# Antibody Fv design against a Kitasatospora carrier domain

The target was a carrier domain-containing protein from Kitasatospora phosalacinea.

Target sequence: MPTTTPHEARTRLLAWVEANANAPADSTSPLVGTHAVLDSLALISLTLLIEELRGRAIDPEDYADLDRFSSVDNILRHYFTTDEQSDGAPGARA

Starting Fv, numbered sequentially along each chain: VH: QVQLQESGPGLVAPSQSLSITCTVSGFSLTSYGVNWVRQPPGKGLEWLGMIDYDGDTHYNSALKSRLSISKDNSKSQVFLKMNSLHTDDTARYYCARSNSTPLDYWGQGTTLTVSS VL: DIVLTQSPASLSASVGETVTITCRASGNLDGFVAWYQQKQGKSPQLLVYYANDLADGVPSRFSGSGSGTQYSLKINSLQPEDFGSYYCQHSYDYPYTFGGGTKLEIK

Computed backbone of the complex, before any changes:
């Protein structure tokens, strides 16, 4: 599977959100919650795109905290800048 | 405990080839990428390339024709090869782990001197 | 390739002063910038990733900021251990590149 750069991931995620949102959207637009620009089915489809871009499944435990999916920016922060660890593999970067 | 350690020949002649080994511990090469960075004496850092967790490689554009990065996941080793050495290749060579994008752990580096 | 231009190339400051180092990119980086500190004779150490997130164990007097093509590292209330060289680096696209570095010296 090809390795996706942060640039490519951002481009693909934004294009998808813009095409599937019920209002004009940008990288900060809310994807979850009361003011979300995506409905529930669209959000599920977005998680499949995230898995495609990162080349591996989202950890099921990540769904306990939807903040990770709250905007394109938060998706990039949590899935394309560092590996998220639940047990404290902090390293120099966290 | 995450550690990286470089091992290389120290001194080589011009036109020869360089082979440096990065031995890692405390993490799996199937989960993290490893990058090579060099620093000539008194100068800044130069990214040479990397091998990702899945084995894909990427290289510095100016050096690509002379570089090859490979790994052995079972031995926890990453290899840097550079052909056709010049005196300008004299530098300290580092390997560093990428945790997605930042380089979070670095080896102490090994010095390569290219001299006749 | 995206070129990173750091300024200043060198800087003299006293303990207790606040300094700012800048990194300008030839193309948009969307915050995919890291900062490294290198003390003389030592390996670089990660300070900041994703433009403004501090690595574990980095004192809060360090802060990163910026977006697009302009990024900065700020060091409040300099301490003796902060003198050394600082590098920005991007990871937005391949190839990755470093800035030319900033040497921070005691005045």
């Amino acid at each position: 599977m090809p390795t996706t750069t942060p640039h490519e991931a951002r481009t693909r995620l934004l294009a998808w959100v813009e095409a599937n949102a019920n209002a004009p959207a940008d990288s900060t637009s809310p994807l979850v919650g009361t003011h979300a620009v995506l409905d529930s089915l669209a959000l599920i489809s977005l998680t499949l795109l995230i898995e495609e871009l990162r080349g591996r499944a989202i950890d099921p435990e990540d769904y306990a905290d939807l903040d990770r999916f709250s905007s394109v920016d938060n998706i990039l922060r949590h899935y394309f800048t560092t590996d998220e660890q639940s047990d404290g593999a902090p390293g120099a970067r966290a | 405990q995450v550690q990286l350690q470089e091992s290389g020949p120290g001194l080589v002649a011009p036109s020869q080839s360089l082979s440096i080994t990065c031995t890692v511990s405390g993490f799996s090469l199937t989960s993290y990428g490893v990058n090579w960075v060099r620093q000539p004496p008194g100068k800044g850092l130069e990214w040479l390339g990397m091998i990702d967790y899945d084995g894909d490689t990427h290289y510095n554009s100016a050096l690509k024709s002379r570089l090859s990065i490979s790994k052995d996941n079972s031995k926890s080793q990453v290899f840097l090869k550079m052909n056709s050495l010049h005196t300008d290749d004299t530098a300290r060579y580092y390997c560093a782990r990428s945790n997605s994008t930042p380089l979070d752990y670095w080896g102490q580096g090994t010095t390569l001197t290219v001299s006749s | 390739d995206i070129v990173l231009t750091q300024s200043p190339a060198s800087l003299s400051a006293s303990v207790g002063e606040t300094v700012t180092i800048t990194c300008r990119a030839s193309g948009n980086l969307d915050g995919f910038v890291a900062w490294y500190q290198q003390k003389q004779g030592k390996s670089p150490q990660l300070l900041v990733y994703y433009a403004n997130d501090l690595a574990d164990g980095v004192p809060s007097r360090f802060s990163g900021s910026g977006s697009g093509t302009q990024y900065s590292l700020k060091i409040n209330s300099l301490q003796p251990e902060d003198f050394g060289s600082y590098y920005c680096q991007h990871s937005y696209d391949y190839p990755y590149t470093f800035g030319g570095g900033t040497k921070l010296e005691i005045k």

All structures and binding changes here were computed from predicted interfaces, and none was measured.

## Acidic positions and the light-chain loops

Trial 1 built heavy D104N + light D30L + light F32A from the starting design, the first reference, and gave a weaker predicted binder. Light D30 had formed a salt bridge with target R10, light F32 had rested against target P6 and T81, and heavy D104 had only grazed target A92. The variant could not be placed reliably. Losing the charge pair or the ring could explain this, but the substitutions were not separated.

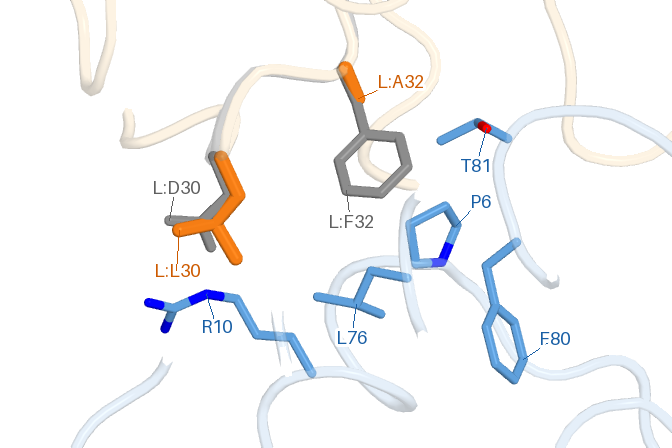
Light D30L + light F32A laid onto the earlier pose near target P6, R10 and T81, with old side chains gray, new ones orange and target residues blue. In every panel, a dashed line is a polar contact in that particular model; the text follows the consensus of the predictions, so the two can differ.

In trial 2, the takeaway for light Y94W was that predicted binding held steady. Tryptophan lay against target T5 just as tyrosine had, so the larger ring apparently added little. Elsewhere, heavy D54 lost its hydrogen bond to target T3. The reference kept tyrosine.

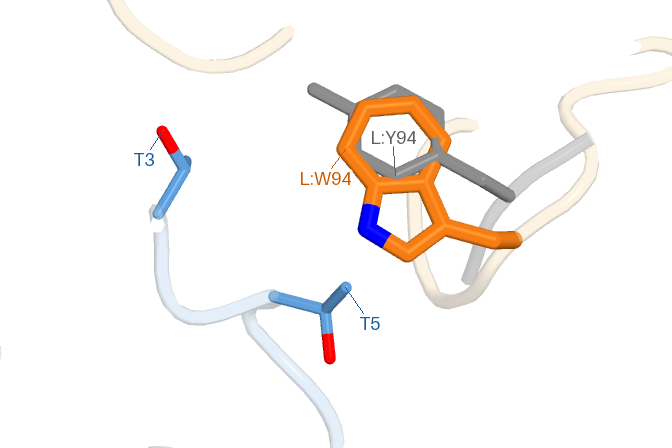
Light Y94W beside target T3 and T5.

With heavy D56E + light D56W applied in trial 3, binding was predicted to fall. Heavy D56 had hydrogen-bonded to target T3, and light D56 had touched target A94. No dependable pose emerged, leaving open whether the longer acid or the bulky indole was responsible.

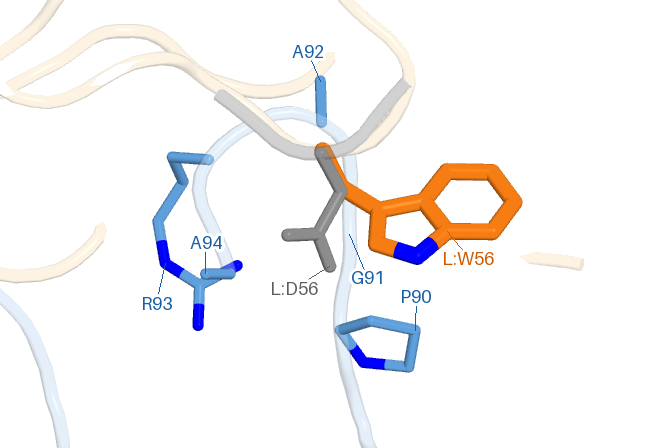
Light D56W laid onto the earlier pose beside target P90 through A94.

Trial 4 made heavy S100A + light D93T from the reference, and the modelled binding was weaker. Heavy S100 had hydrogen-bonded to the backbone of target F80, and light D93 to target T5 and H7. Alanine lacks a hydroxyl and threonine a carboxylate, so either loss might have mattered. The variant's position was uncertain.

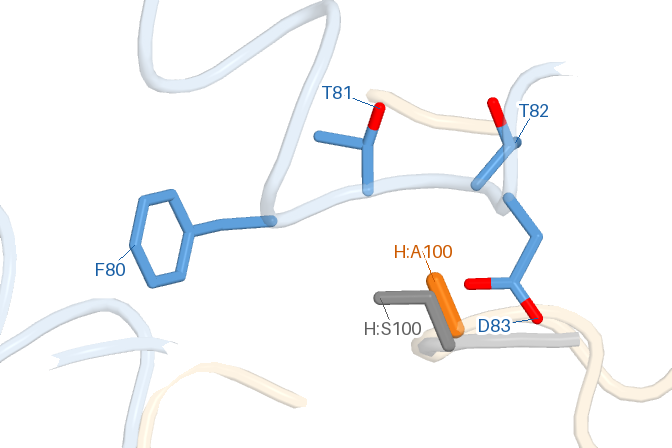
Heavy S100A laid onto the earlier pose beside target F80 through D83.

Trial 5 tested light D93I alone, and predicted binding deteriorated. The model found no convincing pose. Isoleucine cannot accept the side-chain hydrogen bonds that aspartate made with target T5 and H7, which suggested that this site needed a polar partner.

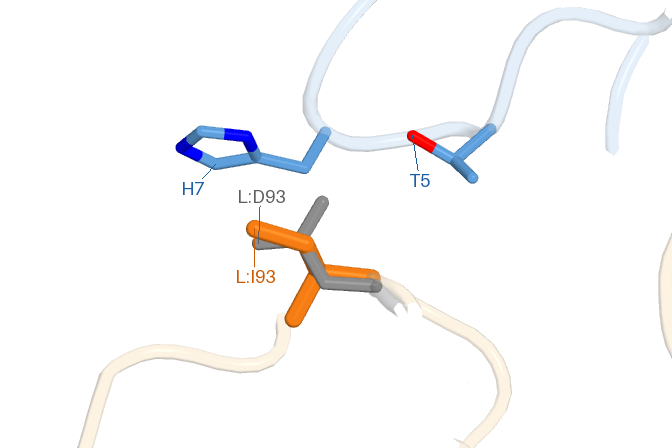
Light D93I beside target T5 and H7.

## Aromatic side chains and their neighbors

With heavy Y53F + light Y92W applied in trial 6, binding was predicted to strengthen. Heavy Y53 had hydrogen-bonded to the backbone of target R54, whereas phenylalanine settled against target G55 and R56. Light W92 kept tyrosine's contacts with target P6 and H7, including the backbone hydrogen bond to H7, and its broader ring also reached target R10.

The added packing plausibly outweighed the lost hydrogen bonds, which included the one from heavy D54 to target T3. Neither substitution could be credited alone, and both entered the new reference.

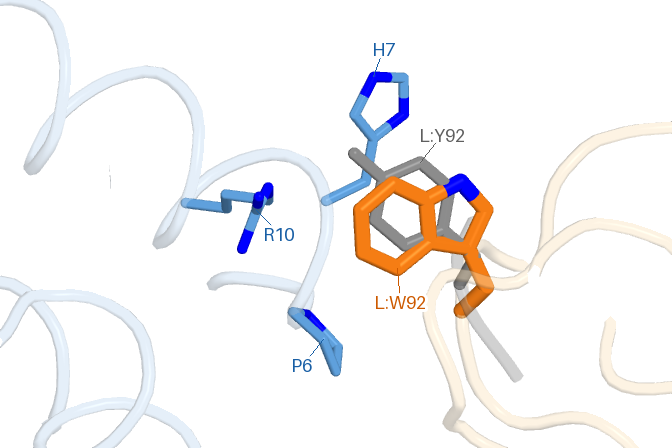
Light Y92W beside target P6, H7 and R10.

The trial 7 variant, heavy S31G + heavy F53Y + light D93Y, was computed to bind far more weakly than this reference. Heavy S31 had bonded to target R56 through its backbone, which glycine could in principle still do. The other substitutions restored a hydroxyl to the ring beside target G55 and R56 and removed the carboxylate serving target T5 and H7. Without a reliable pose, their effects remained unresolved.

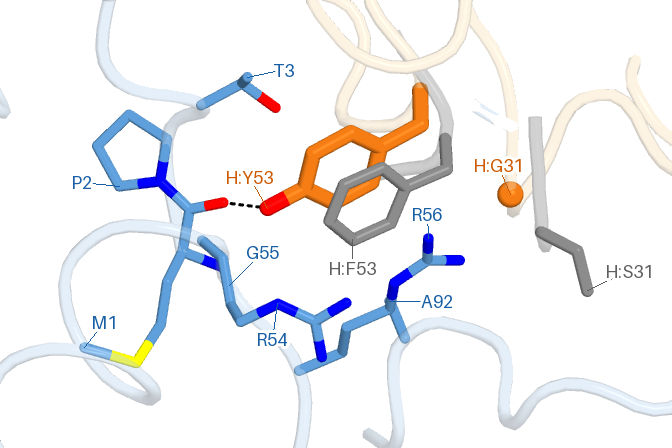
Heavy F53Y + heavy S31G, with target residues including T3, R54, G55 and R56.

For light F32L in trial 8, predicted binding deteriorated sharply, and the variant could not be positioned with confidence. The phenyl ring had contacted both target P6 and T81, which lie far apart in sequence. Leucine is also hydrophobic, so the ring's size and flatness probably mattered.

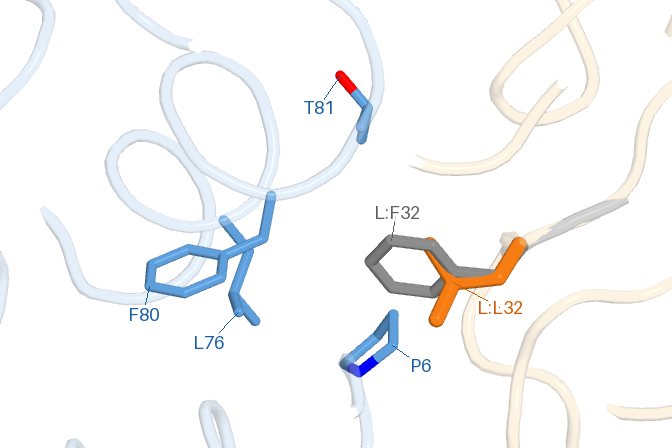
Light F32L laid onto the earlier pose near target P6, L76, F80 and T81.

With light W92S applied in trial 9, binding was expected to be greatly reduced. No trustworthy pose was found. Serine could in principle keep the backbone hydrogen bond to target H7, but could not cover target P6, H7 and R10 as the indole had. The ring's surface therefore seemed important.

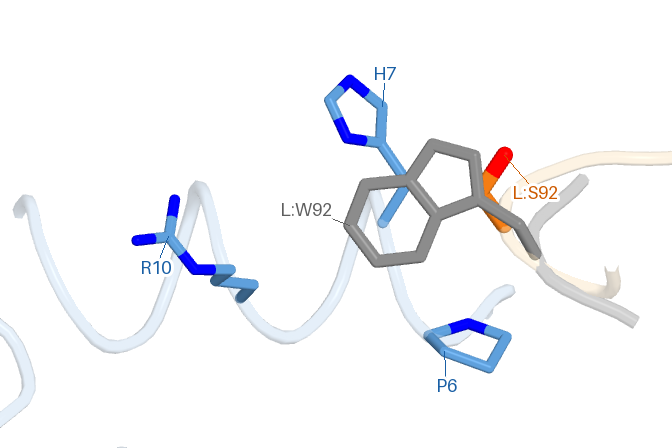
Light W92S beside target P6, H7 and R10.

Trial 10 built heavy F53Y + heavy S100D from the reference and produced a much weaker predicted binder with no settled pose. Heavy F53 had lain against target G55 and R56, while heavy S100 by then only brushed target Y79 through T82. Aspartate may have been unwelcome near those backbone carbonyls and target D83, though the restored tyrosine could also have contributed.

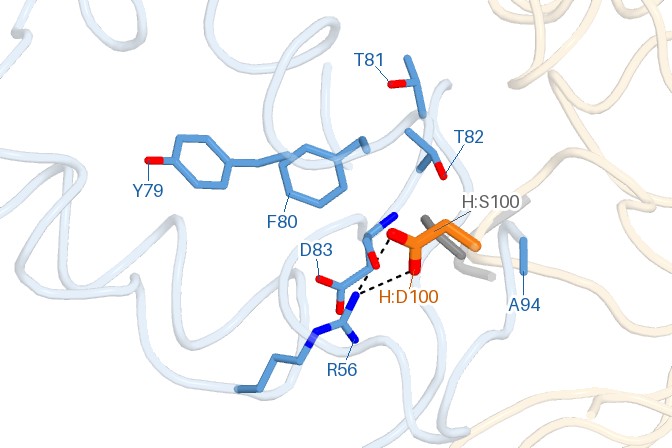
Heavy S100D, with target residues including Y79 through D83.

The takeaway from trial 11, light D30T + light F32I, was a steep drop in predicted binding. Threonine could not replace the salt bridge to target R10, and isoleucine offered target P6 and T81 no flat face. The pose was undetermined. The result matched the earlier leucine at light 32 but did not isolate light 30.

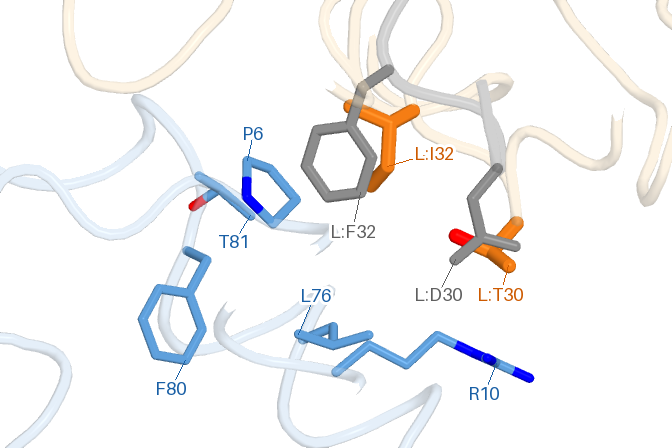
Light D30T + light F32I near target P6, R10, L76, F80 and T81.

## CDR-H3 and the target's C-terminal loop

With heavy P102T applied in trial 12, predicted binding was enhanced. Proline had leaned on target T82, whereas threonine hydrogen-bonded to the backbone of target T81. Heavy T101 also gained a bond to the backbone of target F80, and light F32 reached target L76. Replacing proline supplies a backbone NH and loosens the loop, and threonine adds a hydroxyl, all of which may have helped CDR-H3 meet the exposed backbone. This variant became the reference.

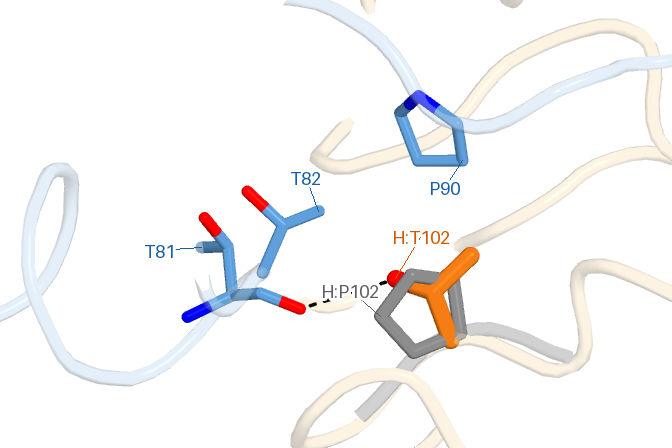
Heavy P102T beside target T81, T82 and P90.

Trial 13 derived heavy D104A from that reference, and it was the weaker binder in the model. Aspartate had rested against target P90, but alanine made no lasting contact. The pose shifted, separating heavy F53 from target R56 and breaking the hydrogen bond from heavy N99 to the backbone of target D83. The side chain at heavy 104 may thus have helped to seat the wider interface.

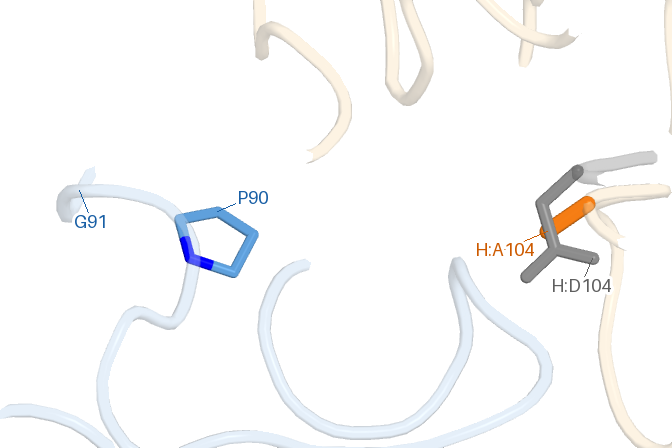
Heavy D104A beside target P90 and G91.

For heavy D104W in trial 14, predicted binding held steady, although the pose moved again. In place of the contact with target P90, tryptophan lay against target T82 and D83 and hydrogen-bonded to the backbone of target T81. Heavy R97 gained a salt bridge to target D83. Heavy N99 switched its hydrogen bond from the backbone of target D83 to that of T82, and both it and heavy S100 lost packing against T82. Gains and losses apparently cancelled, and aspartate stayed.

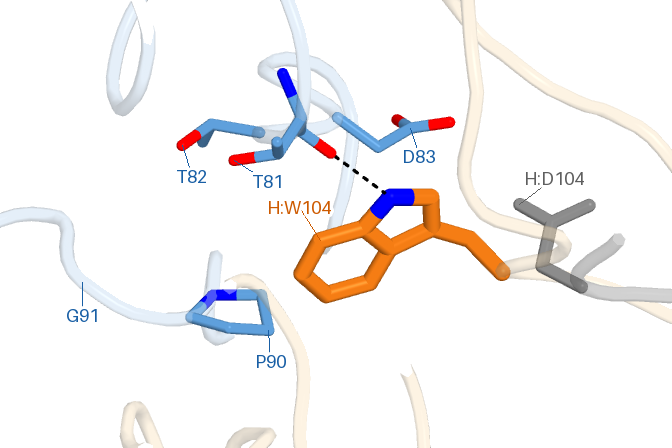
Heavy D104W among target T81, T82, D83, P90 and G91.

With heavy D104I + light D93H applied in trial 15, computed binding was much reduced and no credible pose remained. The substitutions replaced the aspartates contacting target P90 and target T5 and H7, respectively. Histidine can hydrogen-bond but differs in shape and charge, so it may have fitted poorly. The isoleucine's share was unknown.

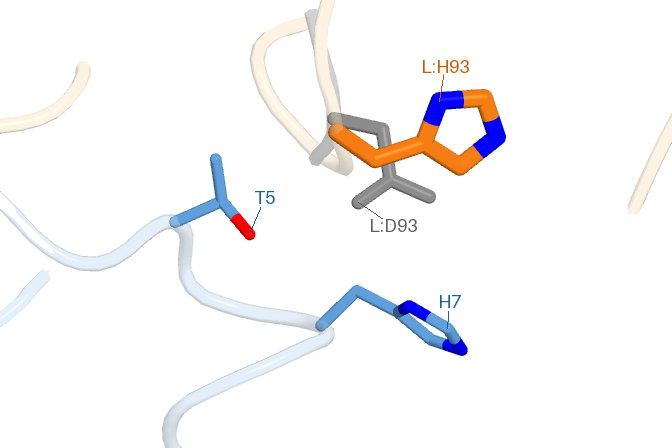
Light D93H beside target T5 and H7.

Trial 16 built heavy D54N + heavy S100G + heavy L103I from the reference and gave a stronger predicted binder. Heavy D54 had only skimmed target M1 through T3, while asparagine, whose amide can donate a hydrogen bond, bonded to the backbone of target M1. Heavy G100 gave up serine's packing against target T82, and heavy T102 gained a backbone-to-backbone bond with target T81, perhaps through added loop flexibility. Neither residue at heavy 103 held a target contact. All three substitutions were kept, with their separate contributions unknown.

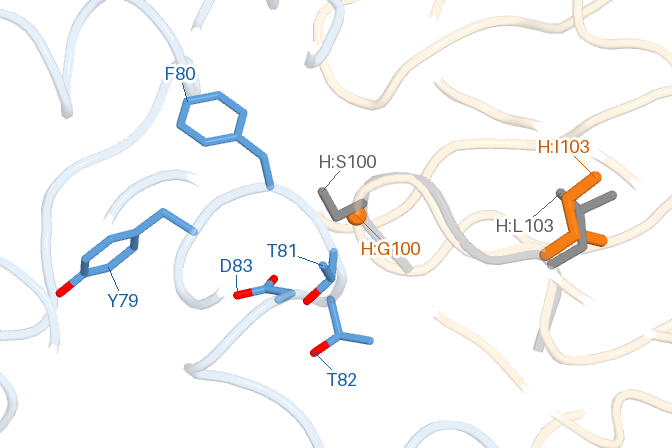
Heavy S100G + heavy L103I near target Y79 through D83.

## The assembled interface

The last variant was the best overall, combining heavy Y53F + D54N + S100G + P102T + L103I with light Y92W. It was predicted to bind far better than the starting design, with moderate confidence in the modelled interface.

Final Fv: VH: QVQLQESGPGLVAPSQSLSITCTVSGFSLTSYGVNWVRQPPGKGLEWLGMIDFNGDTHYNSALKSRLSISKDNSKSQVFLKMNSLHTDDTARYYCARSNGTTIDYWGQGTTLTVSS VL: DIVLTQSPASLSASVGETVTITCRASGNLDGFVAWYQQKQGKSPQLLVYYANDLADGVPSRFSGSGSGTQYSLKINSLQPEDFGSYYCQHSWDYPYTFGGGTKLEIK

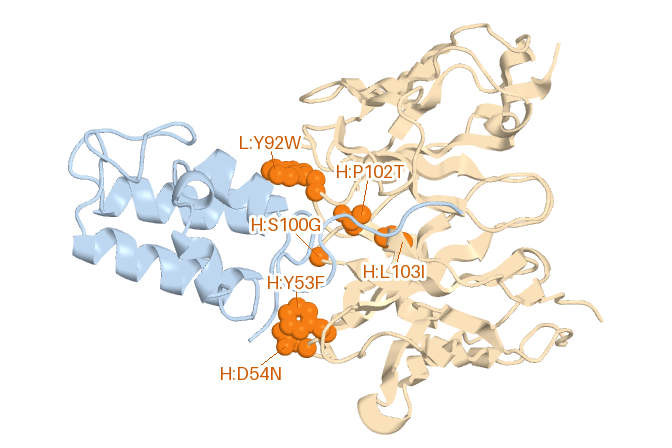
The final complex, with the target pale blue, the binder pale orange and side chains that differ from the start as orange spheres.

## What the predictions favored

Around target P6, the predictions favored broad aromatic faces: phenylalanine at light 32, which also reached target T81, and tryptophan at light 92, which extended over target H7 and R10. Aspartate suited light 93, opposite target T5 and H7. Light D30 paired with target R10, though it was never tested alone.

The exposed backbone of target F80 through D83 favored hydrogen-bonding partners in CDR-H3, namely heavy N99, T101 and T102, with threonine preferred over proline at 102. Heavy G100, F53 (against target G55 and R56) and N54 (at target M1) were supported only in combinations.

The substitutions to avoid were aliphatic residues at light 32, serine at light 92 and alanine at heavy 104. Every variant that replaced light D93 also had weaker predicted binding, while extra bulk from tryptophan at light 94 or heavy 104 brought no predicted gain.